# Nanobody design against a cobaltochelatase subunit

The target was a cobaltochelatase subunit from an unclassified Candidatus Accumulibacter.

Target sequence: MQPATVVGLQQWAAHVTLDERVLAYAVAIVRASRDTPGLASGAGPRGPIALVRAARARALIGGRGFATPDDVKAVALPALRHRVTPTAEAEIEGLTADELLHSLLERVPAPRL

Starting nanobody (both chains numbered sequentially): QVQLQESGGGLVQAGGSLRLSCAASGGTSIIFSVGWFRQAPGKEREFVAASRWWSGRTYYADSVRGRFTISRDNAKNTVYLEMNSLKPEDTAVYYCAAATEYRFGPSIPENYDFWGQGTQVTVSS

This is the structural model for those sequences.
Amino acid sequence: MQPATVVGLQQWAAHVTLDERVLAYAVAIVRASRDTPGLASGAGPRGPIALVRAARARALIGGRGFATPDDVKAVALPALRHRVTPTAEAEIEGLTADELLHSLLERVPAPRL
Amino acid sequence: QVQLQESGGGLVQAGGSLRLSCAASGGTSIIFSVGWFRQAPGKEREFVAASRWWSGRTYYADSVRGRFTISRDNAKNTVYLEMNSLKPEDTAVYYCAAATEYRFGPSIPENYDFWGQGTQVTVSS
Repeated sequence: MQPATVVGLQQWAAHVTLDERVLAYAVAIVRASRDTPGLASGAGPRGPIALVRAARARALIGGRGFATPDDVKAVALPALRHRVTPTAEAEIEGLTADELLHSLLERVPAPRL
Repeated sequence: QVQLQESGGGLVQAGGSLRLSCAASGGTSIIFSVGWFRQAPGKEREFVAASRWWSGRTYYADSVRGRFTISRDNAKNTVYLEMNSLKPEDTAVYYCAAATEYRFGPSIPENYDFWGQGTQVTVSS
């Protein structure tokens, strides 16, 4: 993918509609990451921004003008895996950020639109 | 709530094989781990095997490693314990347990929130 194409997609993704309940879901996921057993530190205040940006991009690539909770859930692991840190205990056991993030996603209720 | 039901126990001769089943129901999507524990009369509950639900990562007690295999059927929400080369020392009530959150130490019974009723395994010599 060429750099000019990436910039164009980012600009158009900003126009993808985001329902307030979908935004709240992104925030809830990030907040849950700060209170999940096995994560020593969760995602910071830029976590919801990263989630929303990625969800909008996924919607746009899929030919939609609006992001859904499924878009947020689908991008959550790649968007957050480098923004959380497993505890030393979890790392010793061989668990990854992805496994711990997957667990929290199963516990955070997605909104119905 | 998560509910667990064990089955498959019975009487078998030393060197024989059995497969235990643990059927899970009621909110199974939040299960993080399933474990098998056993308790012989007059002894403390002993860890046998565990599996992390999403990753499939497995853990075994040294006494059963190489003889027992934990596996699962996602379509049936059922976890299995395949027990081969059984010894009289394996005689016990076998319990299935589930945890709904990560807790360090898959071998620690206190880390499991839900327990089945148990199934008797008797290995005769």

Every structure and binding outcome described here was computed rather than measured.

Step 1. S29K/P106Y was predicted to be advantageous and became the incumbent. In the nanobody's CDR3, Pro106 had only grazed target Glu93, whereas Tyr106 packed against it and hydrogen-bonded to it through the backbone. Neighbouring Gly105 added another backbone bond, although nanobody Tyr59 lost its own bond to Glu93. Replacing proline frees a backbone NH, which may have helped the loop engage this acidic residue. Lys29 in CDR1, like the serine before it, scarcely reached target Glu106.

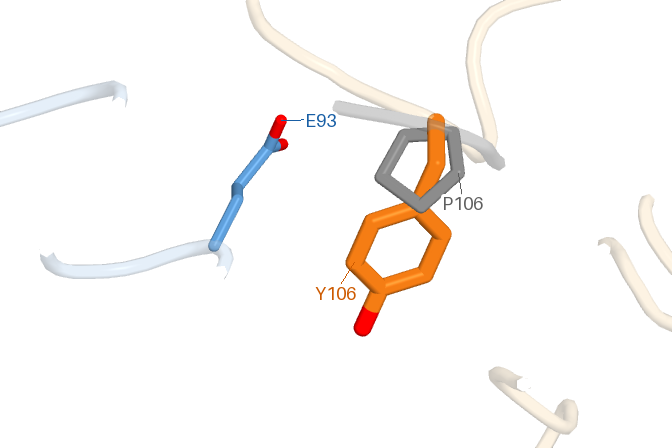
P106Y beside target Glu93, with the old side chain in gray, the new one in orange and target residues in blue. These views use one predicted model apiece and draw its polar contacts as dashes; a bond that most other predictions lack is treated as absent in the text.

Step 2. W54R/F104L was predicted to be severely damaging. In CDR2, Trp54 had lain against target Leu77, Asp98, Glu99 and His102, but arginine contacted only His102. Despite the nearby acids, this patch appeared to suit a broad ring better than a positive charge. Leu104 in CDR3 kept the phenylalanine's packing on target Glu89 and Glu93.

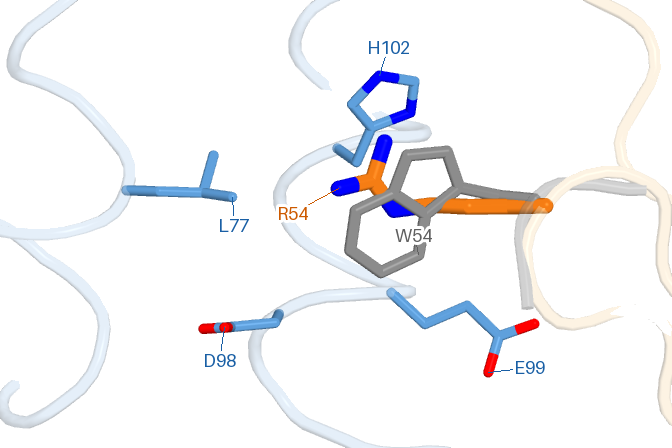
W54R with target Leu77, Asp98, Glu99 and His102.

Step 3. The prediction for F32L/Y102E was very damaging, with no reliable binding pose. Phe32 in CDR1 had rested on target Leu95, Glu99 and Ser103. Tyr102 in CDR3 had nestled among target Gly38, Ala90, Leu95 and Leu100 while hydrogen-bonding to Glu93. A carboxylate probably suited this largely nonpolar pocket, edged by an acid, poorly, though the smaller residue at 32 may also have contributed.

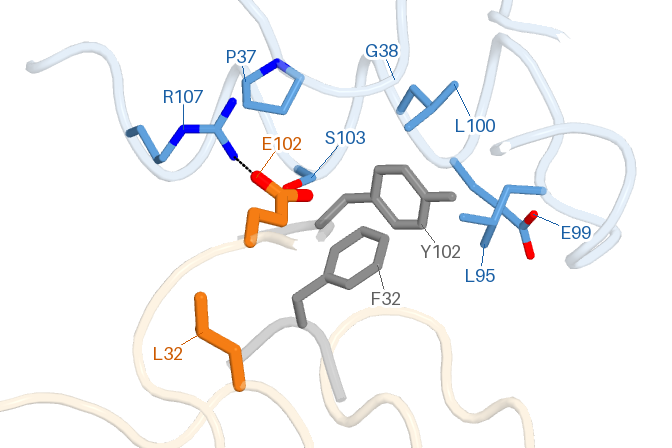
Y102E and F32L with target residues including Gly38, Leu95, Leu100 and Ser103.

Step 4. F104D/G105N also proved highly damaging in the prediction. Asp104 put a negative charge beside target Glu89 and lacked the phenylalanine's packing on Glu93. Asn105 lost the glycine's backbone bond to Glu93 and found no stable partner. Charge repulsion and a disturbed CDR3 backbone were both plausible causes.

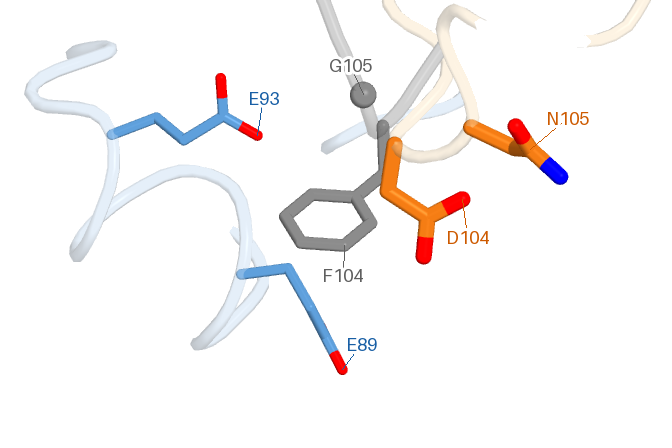
F104D and G105N with target Glu89 and Glu93.

Step 5. S55Y/Y102F was predicted to be strongly damaging, and the nanobody could not be placed with confidence. The changes removed the small CDR2 serine that bonded to target Glu99 and the Tyr102 hydroxyl that could bond to target Glu93. Either lost bond, or the added bulk at 55, could have been responsible.

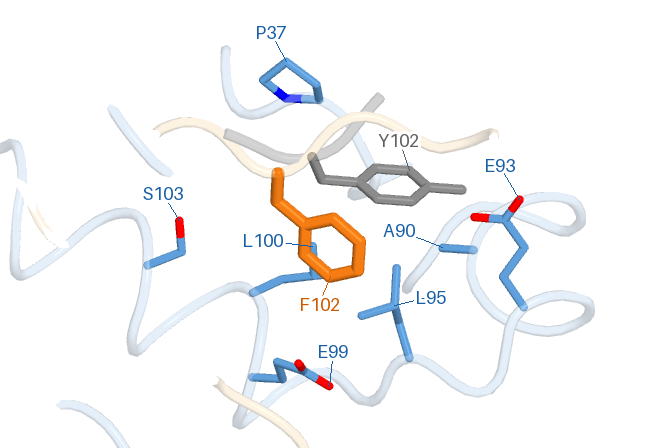
Y102F laid onto the incumbent's pose, with target residues including Ala90, Glu93, Leu95 and Leu100.

Step 6. R52N/E101I was predicted to be advantageous and was carried forward. In CDR3, Glu101 had only brushed target Pro37 and Arg107, while isoleucine packed on both, presumably supplying useful nonpolar surface. In CDR2, Asn52 gave up the arginine's salt bridge to target Glu93 and made little contact, but nanobody Arg57 gained a salt bridge to target Glu99. The two contributions could not be separated.

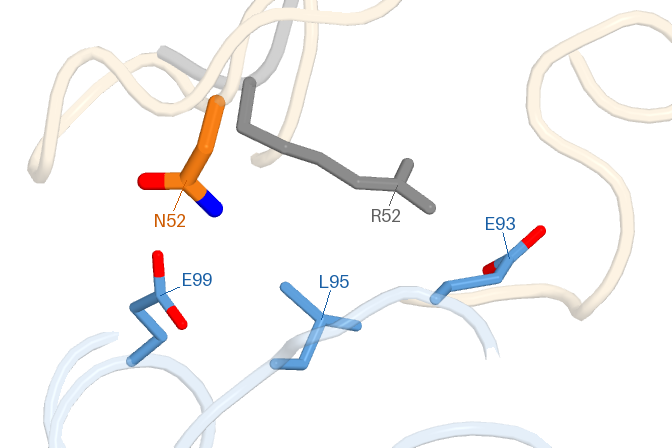
R52N with target Glu93, Leu95 and Glu99.

Step 7. For Y102E/F104L, the predicted effect was severely damaging, and no dependable pose emerged. Both CDR3 rings were removed, one from the pocket by target Ala90 and Leu95, the other from target Glu89 and Glu93. As in step 3, suspicion fell on the charge introduced into the pocket.

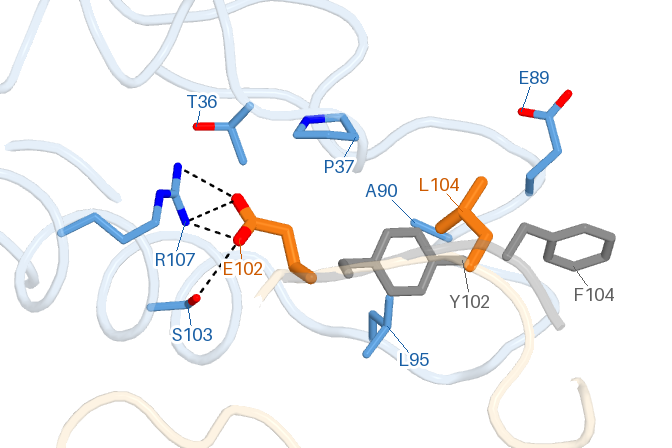
Y102E and F104L with target residues including Pro37, Glu89, Ala90 and Leu95.

Step 8. Shortening two CDR2 side chains with S55G/Y59T was predicted to be very damaging. Gly55 lost the serine's hydrogen bond and packing with target Glu99. Thr59 made no lasting contact, whereas the tyrosine had packed on target Glu93 and bonded to its backbone. Nanobody Trp54 also lost much of its packing, suggesting that the loop had loosened despite a new bond from Asn52 to target Glu99.

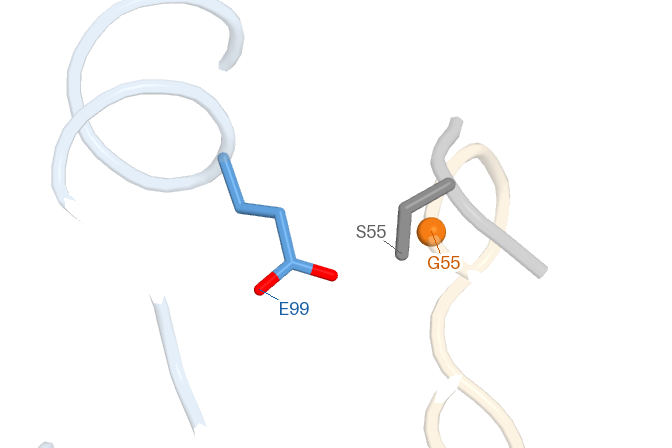
S55G beside target Glu99.

Step 9. R57L/I101R was predicted to be heavily damaging and yielded no trustworthy pose. Arg57 in CDR2 had bonded to the backbone of target Gly94 and paired with Glu99, neither of which a leucine side chain can do. Arginine at 101 may additionally have been repelled by target Arg107, on which the isoleucine had packed.

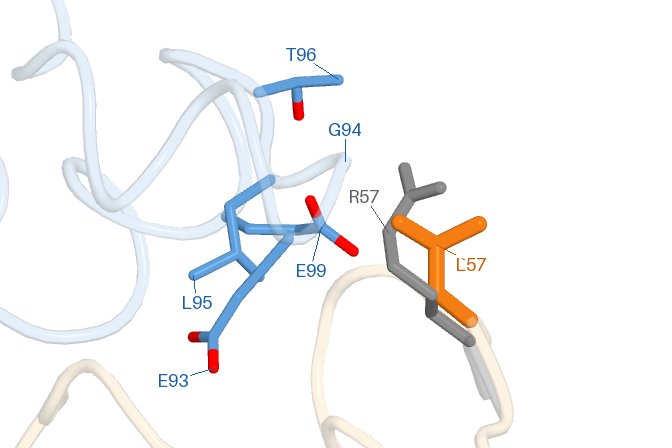
R57L laid onto the incumbent's pose, with target Glu93, Gly94, Leu95, Thr96 and Glu99.

Step 10. Y59W/Y102W was advantageous according to the prediction, giving a new incumbent. Trp59 retained the bond to the backbone of target Glu93 and shifted its packing from that residue to Leu95. Trp102 lost the tyrosine's bond to the backbone of target Ala90 but kept the one to Glu93, and extended its packing to Pro37, Glu89 and Glu93. The larger rings apparently covered more surface while still donating hydrogen bonds.

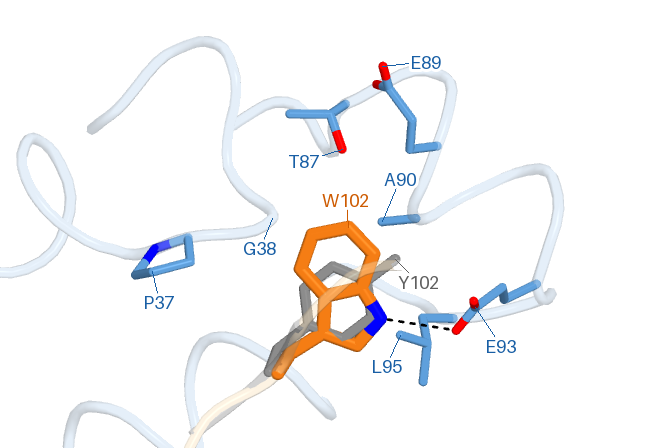
Y102W with target Pro37, Gly38, Thr87, Glu89, Ala90, Glu93 and Leu95.

Step 11. N52D/R57Y was predicted to be badly damaging, leaving the pose unresolved. It removed Arg57, with its links to target Gly94 and Glu99, and put an acid at 52, where asparagine had lightly touched Glu99. CDR2 thus became more negative opposite an acidic surface, a likely mismatch.

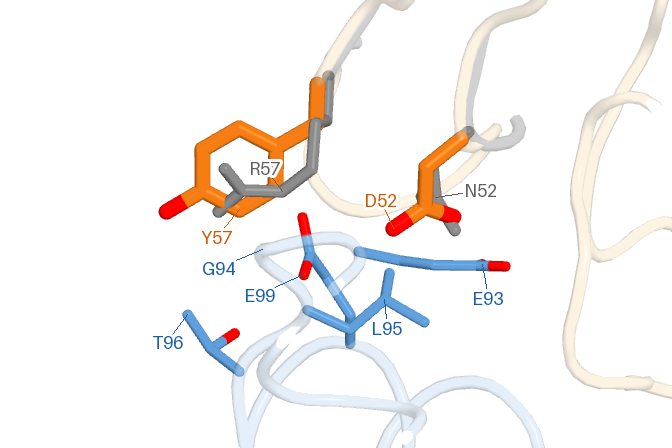
R57Y and N52D laid onto the incumbent's pose, with target residues including Glu93, Gly94 and Glu99.

Step 12. The pair N52D/S55N was likewise predicted to be very damaging. Asn55 preserved the serine's hydrogen bond to target Glu99 but not its packing, and Asp52 sat close to that same glutamate. Nanobody Trp54 also lost its bond to target His102. With Arg57 retained this time, repulsion from Asp52 became a stronger suspect.

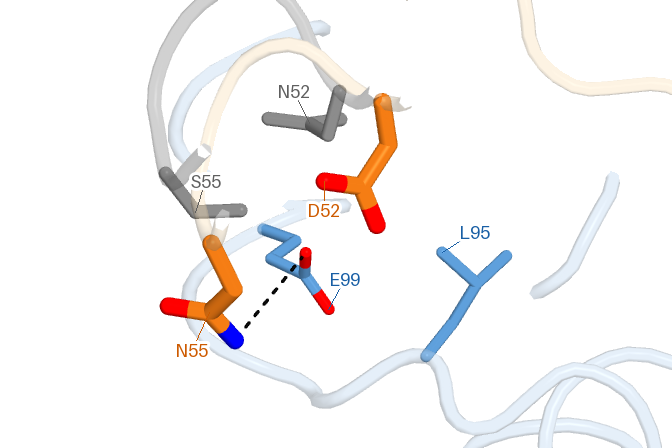
S55N and N52D with target Leu95 and Glu99.

Step 13. K29S/W54Y was predicted to be tolerated, ranking about level with the incumbent, which was kept. Tyr54 covered the same target residues as tryptophan (Leu77, Asp98, Glu99 and His102) without the hydrogen bond to His102, so packing seemed to matter more than that bond. Nanobody position 29 remained peripheral, hinting that the gain in step 1 came mainly from Tyr106.

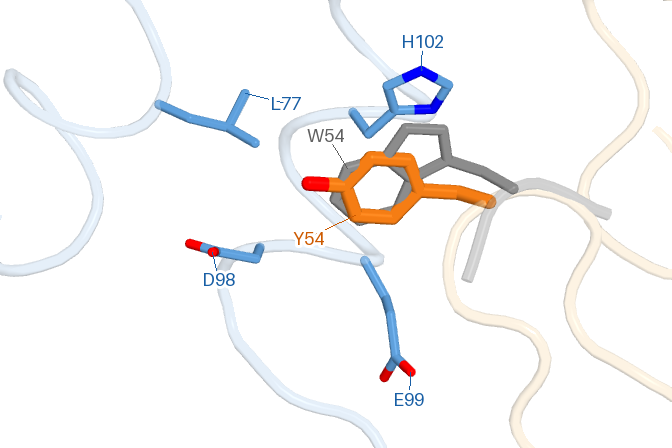
W54Y with target Leu77, Asp98, Glu99 and His102.

Step 14. With W54F/W102V, the predicted result was severely damaging and no credible pose remained. Valine has neither the reach of Trp102 across the target's pocket nor a donor for Glu93. Phe54 kept a ring for the patch at target His102, making position 102 of the nanobody the likelier cause, although it was not isolated.

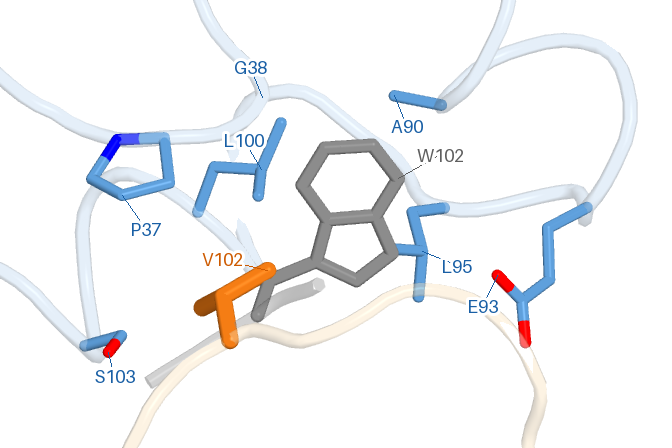
W102V with target residues including Pro37, Gly38, Ala90, Glu93 and Leu95.

Step 15. R57S/W102L was predicted to be greatly damaging, again without a reliable pose. Serine was probably too short to span target Gly94 and Glu99 as Arg57 had. Leucine kept nanobody position 102 hydrophobic, but without the tryptophan's broad face or its bond to target Glu93.

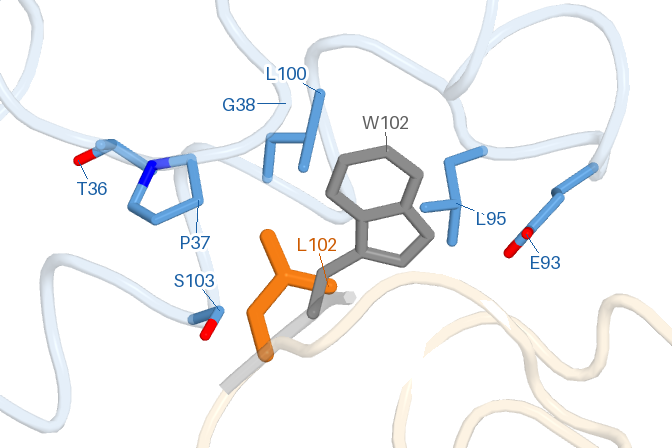
W102L with target residues including Pro37, Gly38, Glu93, Leu95 and Leu100.

Step 16. The prediction showed R57K/F104A to be tolerated, with no clear gain, so the incumbent stood. Lys57 still packed on target Gly94 but lost the arginine's hydrogen bond and salt bridge. Ala104 touched target Glu89 but no longer Glu93, and nanobody Tyr106 lost its backbone bond to Glu93. The contacts did not explain why these losses cost so little, though keeping a long, positive side chain at 57 may have helped. A ring at 104 appeared dispensable.

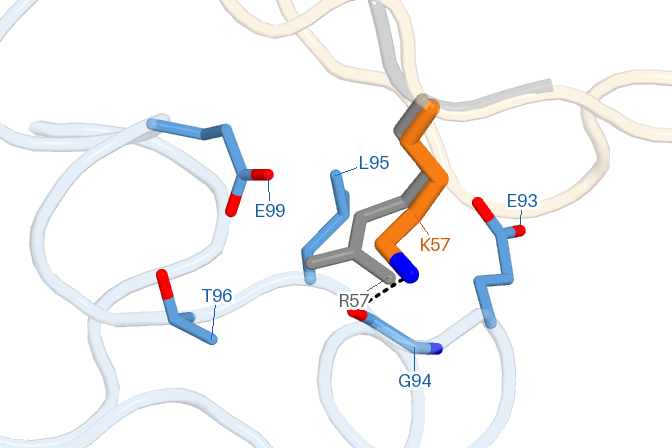
R57K with target Glu93, Gly94, Leu95, Thr96 and Glu99.

Step 17. N52D/Y106S was predicted to be highly damaging. Asp52 again brought a like charge near target Glu99, while Ser106 lost the tyrosine's packing and backbone bond with target Glu93. Both CDR2 and CDR3 may therefore have been compromised.

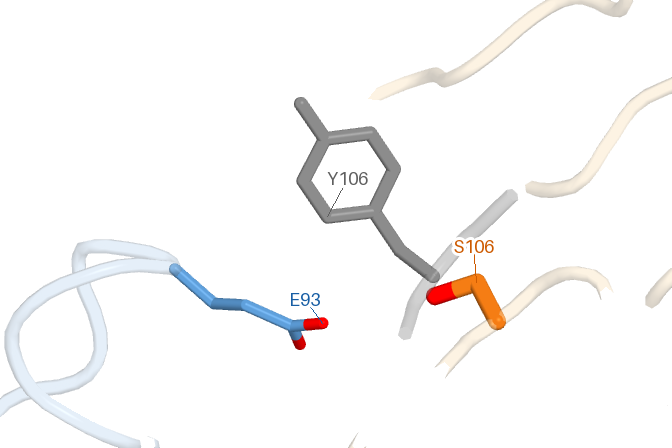
Y106S beside target Glu93.

Step 18. W54Y/W102Y was predicted to be tolerated and did not displace the incumbent. Tyr54 again kept the tryptophan's packing without its bond to target His102. Tyr102 covered less of the pocket than tryptophan, but still bonded to target Glu93 and added bonds to the backbones of Glu89 and Ala90. Either ring seemed adequate, so the gain in step 10 could not be assigned to Trp102 alone.

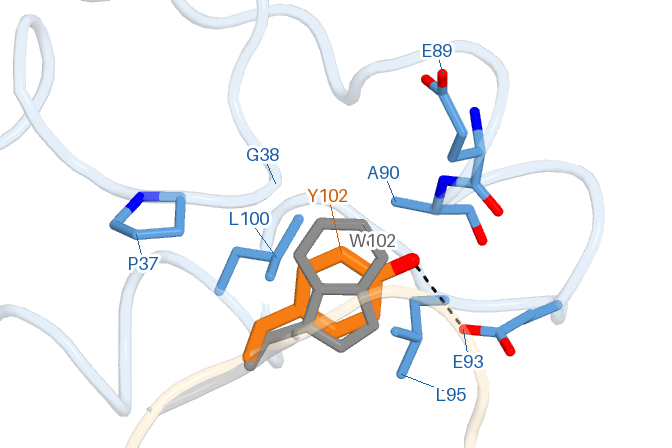
W102Y with target Pro37, Gly38, Glu89, Ala90, Glu93, Leu95 and Leu100.

The best design overall came from step 10 and carried S29K/R52N/Y59W/E101I/Y102W/P106Y. It ranked far above the starting nanobody, and its interface was predicted with confidence.

Final nanobody: QVQLQESGGGLVQAGGSLRLSCAASGGTKIIFSVGWFRQAPGKEREFVAASNWWSGRTWYADSVRGRFTISRDNAKNTVYLEMNSLKPEDTAVYYCAAATIWRFGYSIPENYDFWGQGTQVTVSS

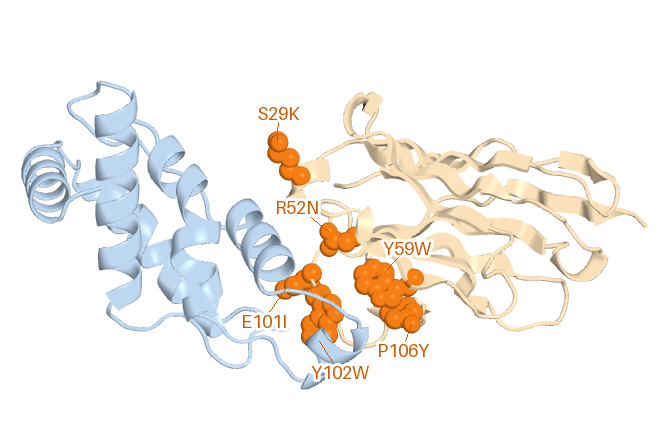
The final complex, with the target in pale blue, the nanobody in pale orange and side chains that differ from the start as orange spheres.

Taken together, the predictions favored a binder that packed on the target's nonpolar surface around Leu95 while offering hydrogen-bond donors to Glu93 and Glu99. Because changes came in pairs, the preferences at individual positions remain inferences.

In CDR3, they favored an aromatic donor, tryptophan or tyrosine, at 102 to fill the pocket and bond to target Glu93. Gly105 and Tyr106 engaged the same glutamate, and nonpolar Ile101 suited target Pro37 and Arg107. In CDR2, they favored tryptophan or tyrosine at 54 against target Leu77 and His102, serine at 55 for Glu99, arginine or lysine at 57 over Gly94, and a large aromatic donor at 59 near Glu93 and Leu95. In CDR1, Phe32 covered target Leu95, Leu100 and Ser103. Nanobody position 29 accepted serine or lysine, and 104 accepted alanine.

The predictions disfavored acids at nanobody positions 52, 102 and 104, all near target glutamates. Every design that lacked an aromatic donor at 102, or a positive side chain at 57, was also predicted to be much worse.